Shaping a nanobody against a Papilio odorant-binding protein

This site on general odorant-binding protein 83a-like, from Papilio, poses a mixed chemical problem. Acidic and basic side chains lie among greasy ones across helices and loops, so a binder must cover nonpolar surface without stranding charges.

Target sequence: MQISAILICLLVIQGSQVHATFKRGILECVEESKVSPQLVLQVTSGNWDVREDYRLKVWALCLLLKAKMMSKDGVFHLDVALTGVPENERRTVDKAIDDCLYKTIHKPEETAWHFLRCYHKNHPKYSFL

Starting nanobody: DVQLVESGGGLVQPGGSLRLSCAASGRTYSSAYMGWFRQAPGKAREFVVAIRLSGRTDDAVSLEGRFTISRDNAKNTVYLQINSLRPEDTAVYYCASLTGYGPGLASNPSAYDYWGQGTLVTVSS

Backbone model:
Amino acid sequence: MQISAILICLLVIQGSQVHATFKRGILECVEESKVSPQLVLQVTSGNWDVREDYRLKVWALCLLLKAKMMSKDGVFHLDVALTGVPENERRTVDKAIDDCLYKTIHKPEETAWHFLRCYHKNHPKYSFL
Amino acid sequence: DVQLVESGGGLVQPGGSLRLSCAASGRTYSSAYMGWFRQAPGKAREFVVAIRLSGRTDDAVSLEGRFTISRDNAKNTVYLQINSLRPEDTAVYYCASLTGYGPGLASNPSAYDYWGQGTLVTVSS
């Protein structure tokens, strides 16, 4: 059975929608967390060595919640995070995620901030931001 | 979906050793933990040990280090090495997989999404 070009475009758009939803969450989560927009600008421009701020951690959690990559109880959903990752990169991305989510009991916002910072500082070929 | 098939069970003498295998197939790249559980006749299913993709492990303290888990990611297979076997280790041993990370999740059987059929280990008395 031949998949139509329209169906292929919809599948590509769905992958882009997951990525675009994450990027749209950046601004929505500034409003929800009350974090300084200047601090978020530094982070999204690649500066992850900013002074820690509780509202920045709430912002990080908000992003992961909207993407459904974490639940409110602090569970990180690996299957959701790997959705849209090309098959040939999935093991590398999986490893990078695991390296940033080790056995430590943290509040959900601490886990979210640690994950985002840890993952993106390692300069992976696949980025969520 | 993940499919799990255990093997390596059988009858062994007290003090002996046994190595169980769990071959995983399907969407194994989404498994955050692979774990071993056991269920003795008339008892609740008990956590033994779990391993993450990185090789980090979580194990039941009460088992005194006699149970060692390892993982061969190239073969999508996990192993359970059981040493110094005792009659109370007689149980059906189950392999299971879990797709999330979180505190206390690895030892909670209700958190695991996929289960194998089990393999029986009998330690003669």
């Amino acid at each position: 059975m031949q998949i139509s070009a329209i169906l292929i475009c919809l599948l590509v758009i769905q992958g882009s929608q997951v990525h675009a939803t994450f990027k749209r969450g950046i601004l929505e989560c500034v409003e929800e967390s009350k974090v300084s927009p200047q601090l978020v600008l530094q982070v999204t421009s690649g500066n992850w060595d900013v002074r820690e701020d509780y509202r920045l951690k709430v912002w990080a959690l908000c992003l992961l919640l909207k993407a459904k990559m974490m639940s409110k109880d602090g569970v990180f959903h690996l299957d959701v995070a790997l959705t849209g990752v090309p098959e040939n990169e999935r093991r590398t991305v999986d490893k990078a995620i695991d390296d940033c989510l080790y056995k430590t009991i943290h509040k959900p916002e601490e886990t979210a901030w640690h994950f985002l910072r840890c993952y993106h500082k390692n300069h992976p070929k696949y980025s969520f931001l | 979906d993940v499919q799990l098939v255990e093997s390596g069970g059988g009858l062994v003498q007290p003090g002996g050793s046994l190595r169980l295998s769990c071959a995983a197939s399907g969407r194994t790249y989404s498994s955050a933990y692979m774990g071993w559980f056991r269920q003795a006749p008339g008892k609740a299913r008990e956590f033994v040990v779990a391993i993450r993709l990185s090789g980090r492990t979580d194990d039941a303290v009460s088992l005194e280090g006699r149970f060692t888990i390892s993982r061969d990611n190239a073969k999508n297979t996990v192993y359970l090495q059981i040493n110094s076997l005792r009659p109370e280790d007689t149980a059906v041993y189950y392999c299971a997989s879990l797709t999330g990370y979180g505190p206390g999740l690895a030892s909670n059987p209700s958190a695991y999404d996929y289960w194998g059929q089990g393999t029986l280990v009998t330690v003669s008395s």

Numbering runs sequentially along each chain, with no antibody scheme. All structures and outcomes come from comparing computed models, not from measurement. Each design is built on the current lead, initially the starting nanobody, and judged against it.

Problem. What does A32M do in the binder's CDR1?

Solution. Predicted affinity falls. Alanine rests against target L78, whereas the methionine design has no reliable modelled placement. The longer side chain may crowd that spot.

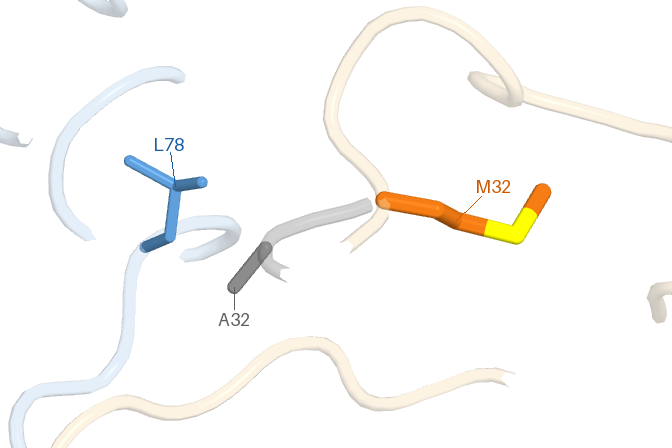
A32M near target L78, with the old side chain gray, the new one orange and the target blue. Only one of the repeated predictions is pictured each time, with dashes for its possible hydrogen bonds; the text follows the consensus of the predictions, so the two can differ.

Problem. How does Y29I, also in CDR1, fare?

Solution. It lowers predicted affinity. Tyrosine lies against target L82 and R90, and with isoleucine the binding arrangement becomes uncertain. A shorter, branched group probably cannot replace the broad ring.

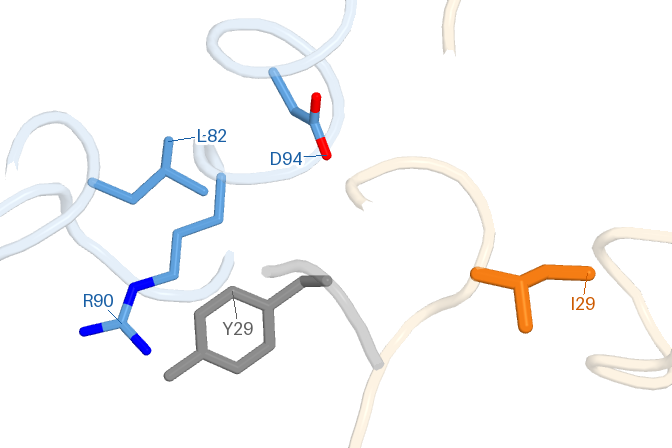
Y29I overlaid on the earlier pose, with target L82, R90 and D94.

Problem. What follows from G100D in CDR3?

Solution. Predicted affinity rises sharply, and this design becomes the current lead. Glycine only grazes target V75 and F76, while aspartate sits against V75 and hydrogen-bonds to target H77. That polar pairing plausibly outweighs the lost contact between binder S30 and target D79.

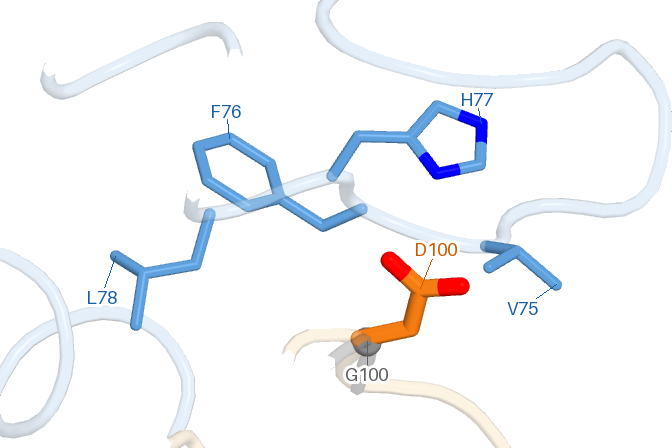
G100D with target V75, F76, H77 and L78.

Problem. What happens with T99A/D100G in CDR3?

Solution. Predicted affinity falls. Alanine keeps threonine's backbone hydrogen bond to target L78, but glycine gives up the bond to H77. CDR1 gains contacts, while binder R52 loses its bond to target L101 and binder Y101 lets go of target D98. Undoing the aspartate could explain the decline, though T99A is not tested alone.

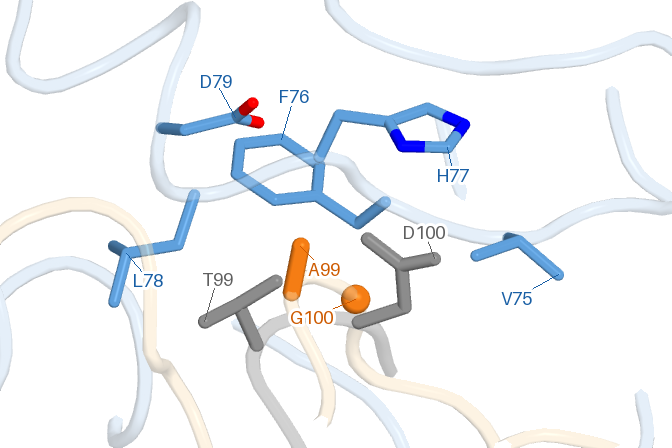
T99A/D100G with target V75, F76, H77, L78 and D79.

Problem. How does CDR3 respond to G102Q?

Solution. Predicted affinity drops steeply. Glycine merely brushes target G74, yet glutamine leaves the complex without a dependable model. The loop may need glycine's small size or backbone freedom.

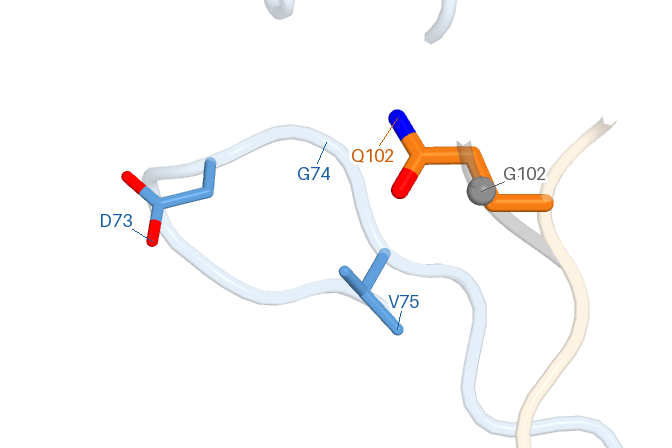
G102Q with target D73, G74 and V75.

Problem. What is the effect of D100Y in CDR3?

Solution. The result is a large fall in predicted affinity. Aspartate touches target V75 and bonds to H77, and no convincing arrangement emerges with tyrosine. Losing the compact hydrogen-bond acceptor is a likely cause.

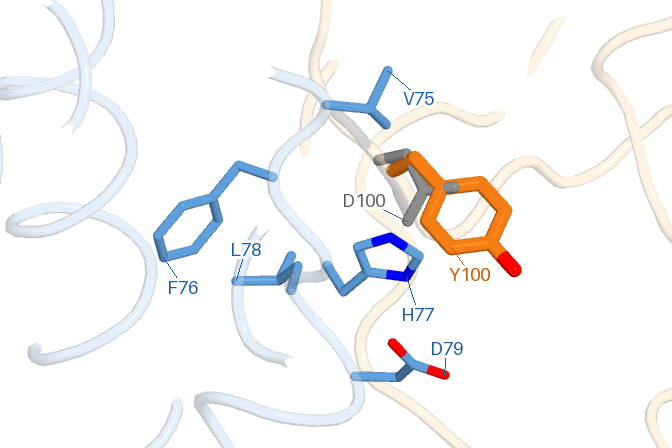
D100Y with target V75, F76, H77, L78 and D79.

Problem. Further along CDR3, what does L105Y do?

Solution. Predicted affinity falls a long way. Leucine makes a nonpolar contact with target V75, while the tyrosine design cannot be placed with confidence. A larger, hydroxyl-tipped ring may suit that patch poorly.

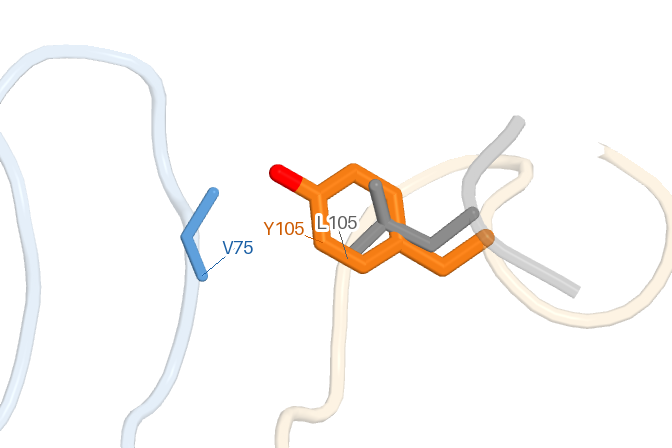
L105Y beside target V75.

Problem. In CDR2, what comes of R52I?

Solution. Predicted affinity holds about level, and the current lead stays. Arginine forms a salt bridge with target D98 and hydrogen bonds to the backbone of target L101 and Y102. Isoleucine loses these but still lies against D98 and Y102, and binder L53 gains a backbone bond to D98, which may compensate.

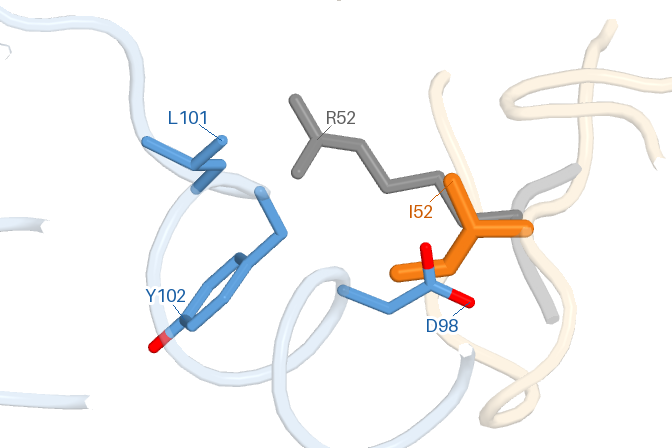
R52I with target D98, L101 and Y102.

Problem. How does G102A in CDR3 compare?

Solution. Predicted affinity falls sharply. Glycine's light touch on target G74 gives way to an uncertain complex. Since a methyl group does what glutamine does, tight space or a backbone shape peculiar to glycine seems likely.

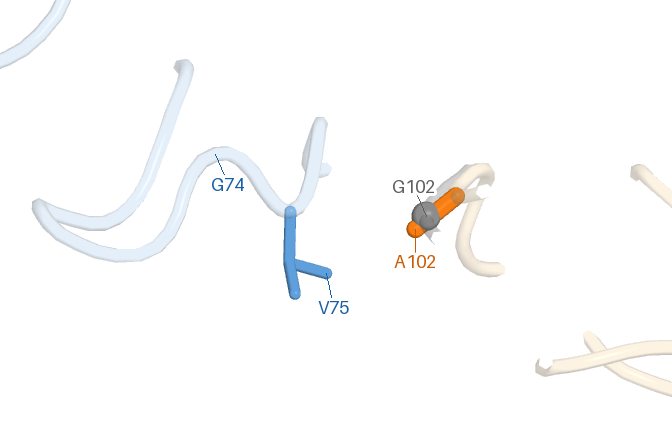
G102A with target G74 and V75.

Problem. What about D100I in CDR3?

Solution. A steep fall in predicted affinity follows, with no trustworthy placement. Isoleucine might match target V75 in greasiness, but it cannot reproduce aspartate's hydrogen bond to H77, which probably matters more.

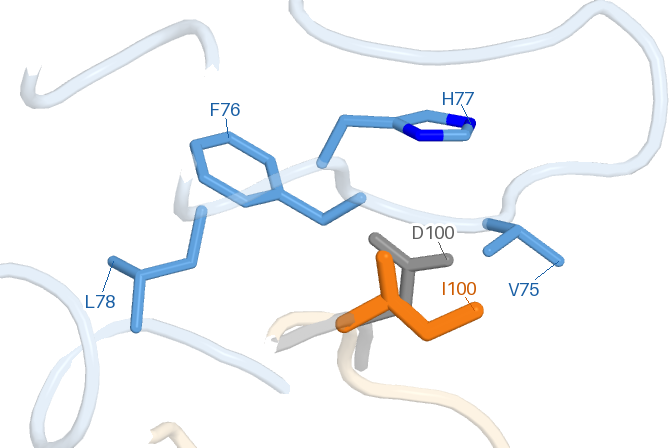
D100I with target V75, F76, H77 and L78.

Problem. Back in CDR1, what does S30G do?

Solution. Predicted affinity rises greatly, making this the current lead. Serine only skims target L78, L82, R90 and D94, whereas glycine's backbone hydrogen-bonds to D94. Binder T28 gains a bond to target R91, and binder Y29 settles against L82 and R90, although binder R56 loses a salt bridge to target D99. Removing the side chain apparently lets the loop sit closer to the helix.

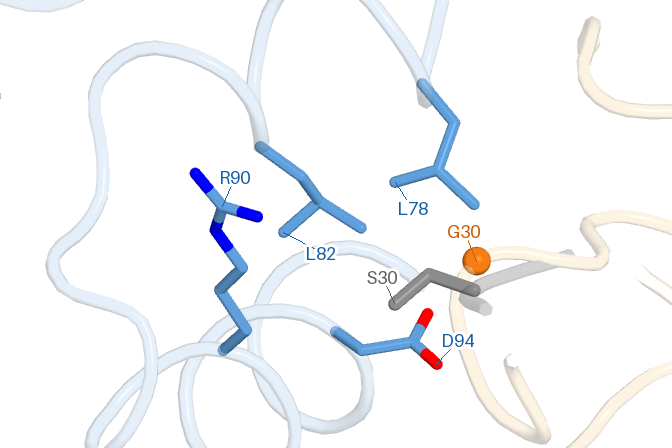
S30G with target L78, L82, R90 and D94.

Problem. How does the neighboring swap Y29R fare?

Solution. Predicted affinity falls. Tyrosine now covers target L82, R90 and R91 and hydrogen-bonds to E87 and R90. Arginine hardly reaches L82 and R90, and the bonds from binder T28 and G30 disappear. Losing the ring, perhaps with repulsion from the target's arginines, seems to loosen CDR1.

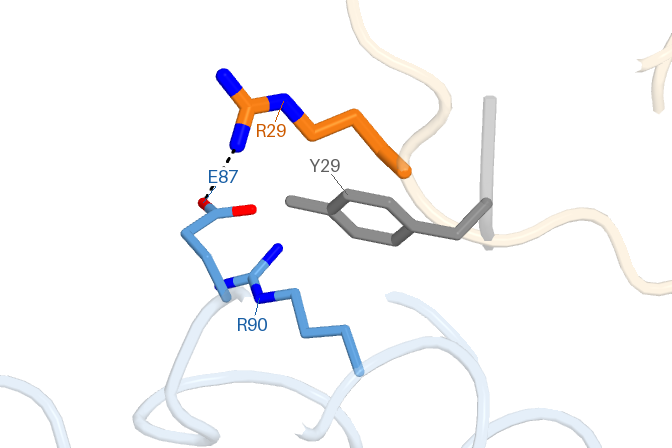
Y29R with target E87 and R90, the old binder overlaid on the new pose.

Problem. What does Y101R do in CDR3?

Solution. Predicted affinity falls heavily. Tyrosine nestles among target F76, L78, D98 and L101, hydrogen-bonding to D98. Arginine keeps the backbone bond to F76 and the L101 contact, and forms salt bridges with target D94 and D98. However, packing on F76 and L78 goes, as do some CDR1 contacts. Charge pairing appears a poor substitute for the ring.

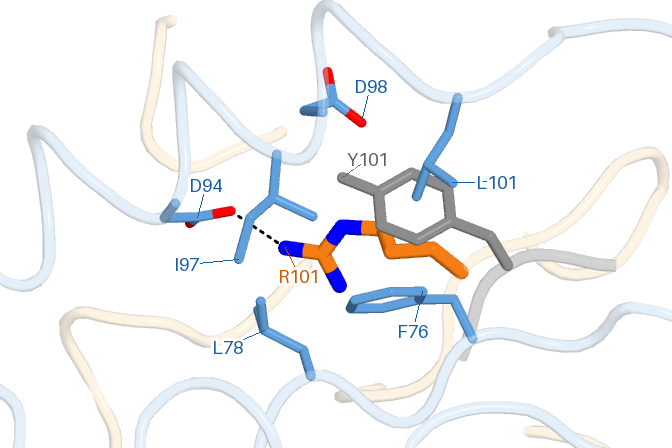
Y101R with target F76, L78, D94, I97, D98 and L101.

Problem. What results from D100Y/P103N in CDR3?

Solution. Predicted affinity falls. Tyrosine lies against target V75 and H77 and removes aspartate's like-charge approach to target D79, but loses the H77 hydrogen bond. Asparagine gives up proline's contact with target T104, and binder Y29 leaves target R91. So tyrosine can fit in this setting, though the swaps' separate effects are unresolved.

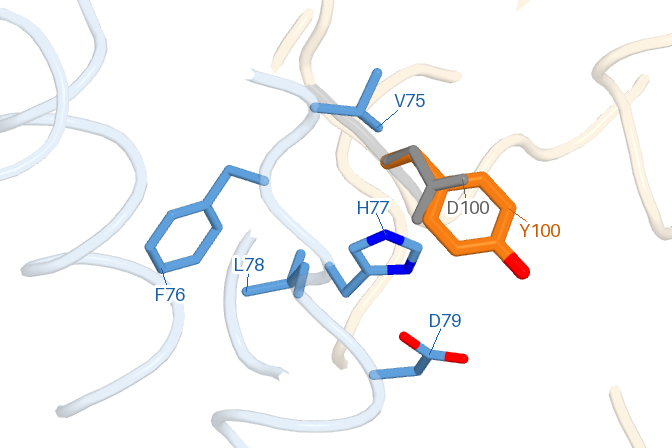
D100Y with target V75, F76, H77, L78 and D79.

Problem. How does S31F/D58N, spanning CDR1 and CDR2, compare?

Solution. Predicted affinity rises, and the pair passes into the current lead. Binder position 31 only grazes target L78 and D94 before and after, and position 58 has no lasting target contact either way. Binder Y29 gains contact with D94, while binder T28 loses its bond to target R91. The contacts do not explain the gain, and neither swap can be credited alone.

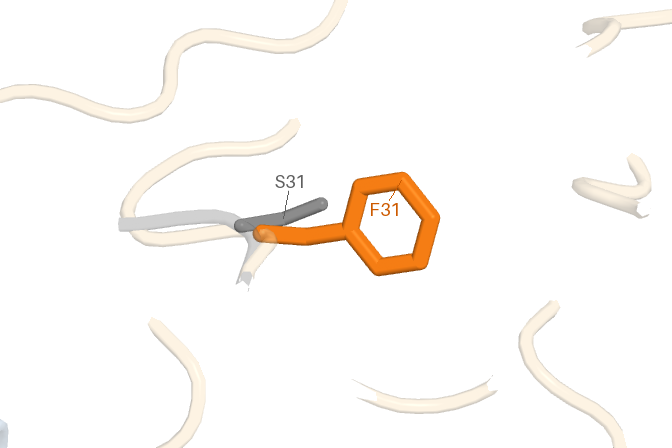
S31F, with no target residue close enough to draw.

Problem. What happens with Y29G/G102Q, in CDR1 and CDR3?

Solution. Predicted affinity plunges, and the complex has no reliable model. Binder Y29 in the current lead spans target L82, R90, R91 and D94, while binder G102 has no persistent contact. Losing the ring may hurt, but G102Q is damaging alone, so the share due to Y29G is unknown.

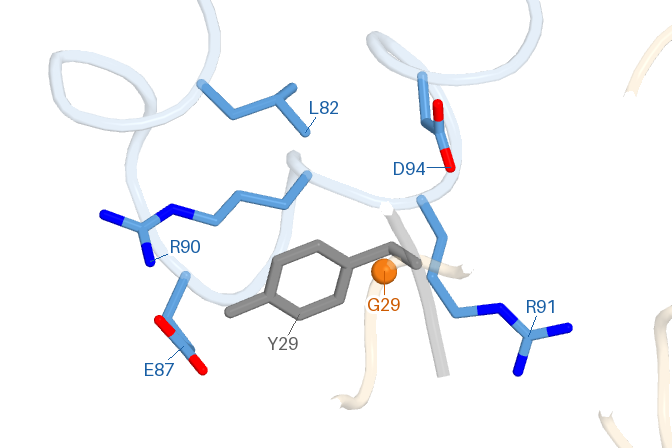
Y29G overlaid on the earlier pose, with target L82, E87, R90, R91 and D94.

Problem. What is the effect of Y101L in CDR3?

Solution. Predicted affinity falls. Leucine retains the backbone bond to target F76 and the contact with target L101. It loses tyrosine's packing on F76, L78 and D98 and its hydrogen bond to D98, suggesting that greasiness alone is insufficient.

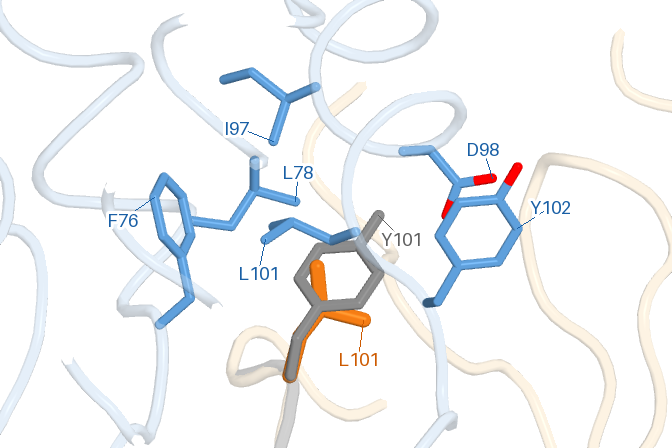
Y101L with target F76, L78, I97, D98, L101 and Y102.

The best design overall carries S30G/S31F/D58N/G100D. Its predicted affinity is far above the starting nanobody's, and its interface is modelled with confidence.

Final sequence: DVQLVESGGGLVQPGGSLRLSCAASGRTYGFAYMGWFRQAPGKAREFVVAIRLSGRTNDAVSLEGRFTISRDNAKNTVYLQINSLRPEDTAVYYCASLTDYGPGLASNPSAYDYWGQGTLVTVSS

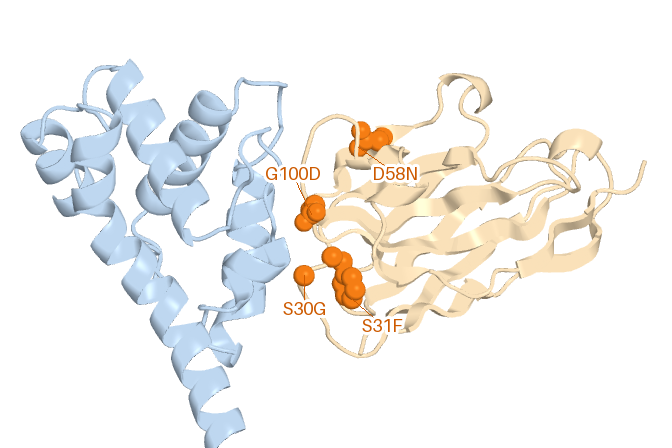
The final complex, with the target pale blue, the binder pale orange and the changed side chains as orange spheres.

The predictions favor a binder whose CDR3 runs along target V75 to L78, with backbone hydrogen bonds from binder positions 99 and 101. They favor aspartate at 100 to pair with target H77, tyrosine at 101 to cover nonpolar surface and bond to target D98, glycine at 102, and leucine at 105 against target V75.

In CDR1 they favor tyrosine at 29 across target L82 and R90, glycine at 30 for a backbone bond to target D94, and a small residue at 32. F31 and N58 are supported only as a pair. CDR2 grips target D98 through binder positions 52 to 54, where isoleucine serves about as well as arginine at 52.

The models argue against adding a side chain at binder position 102, enlarging 32 or 105, putting a nonpolar or aromatic group at 100, or trading either key tyrosine for an aliphatic or positively charged residue, even one that forms new salt bridges.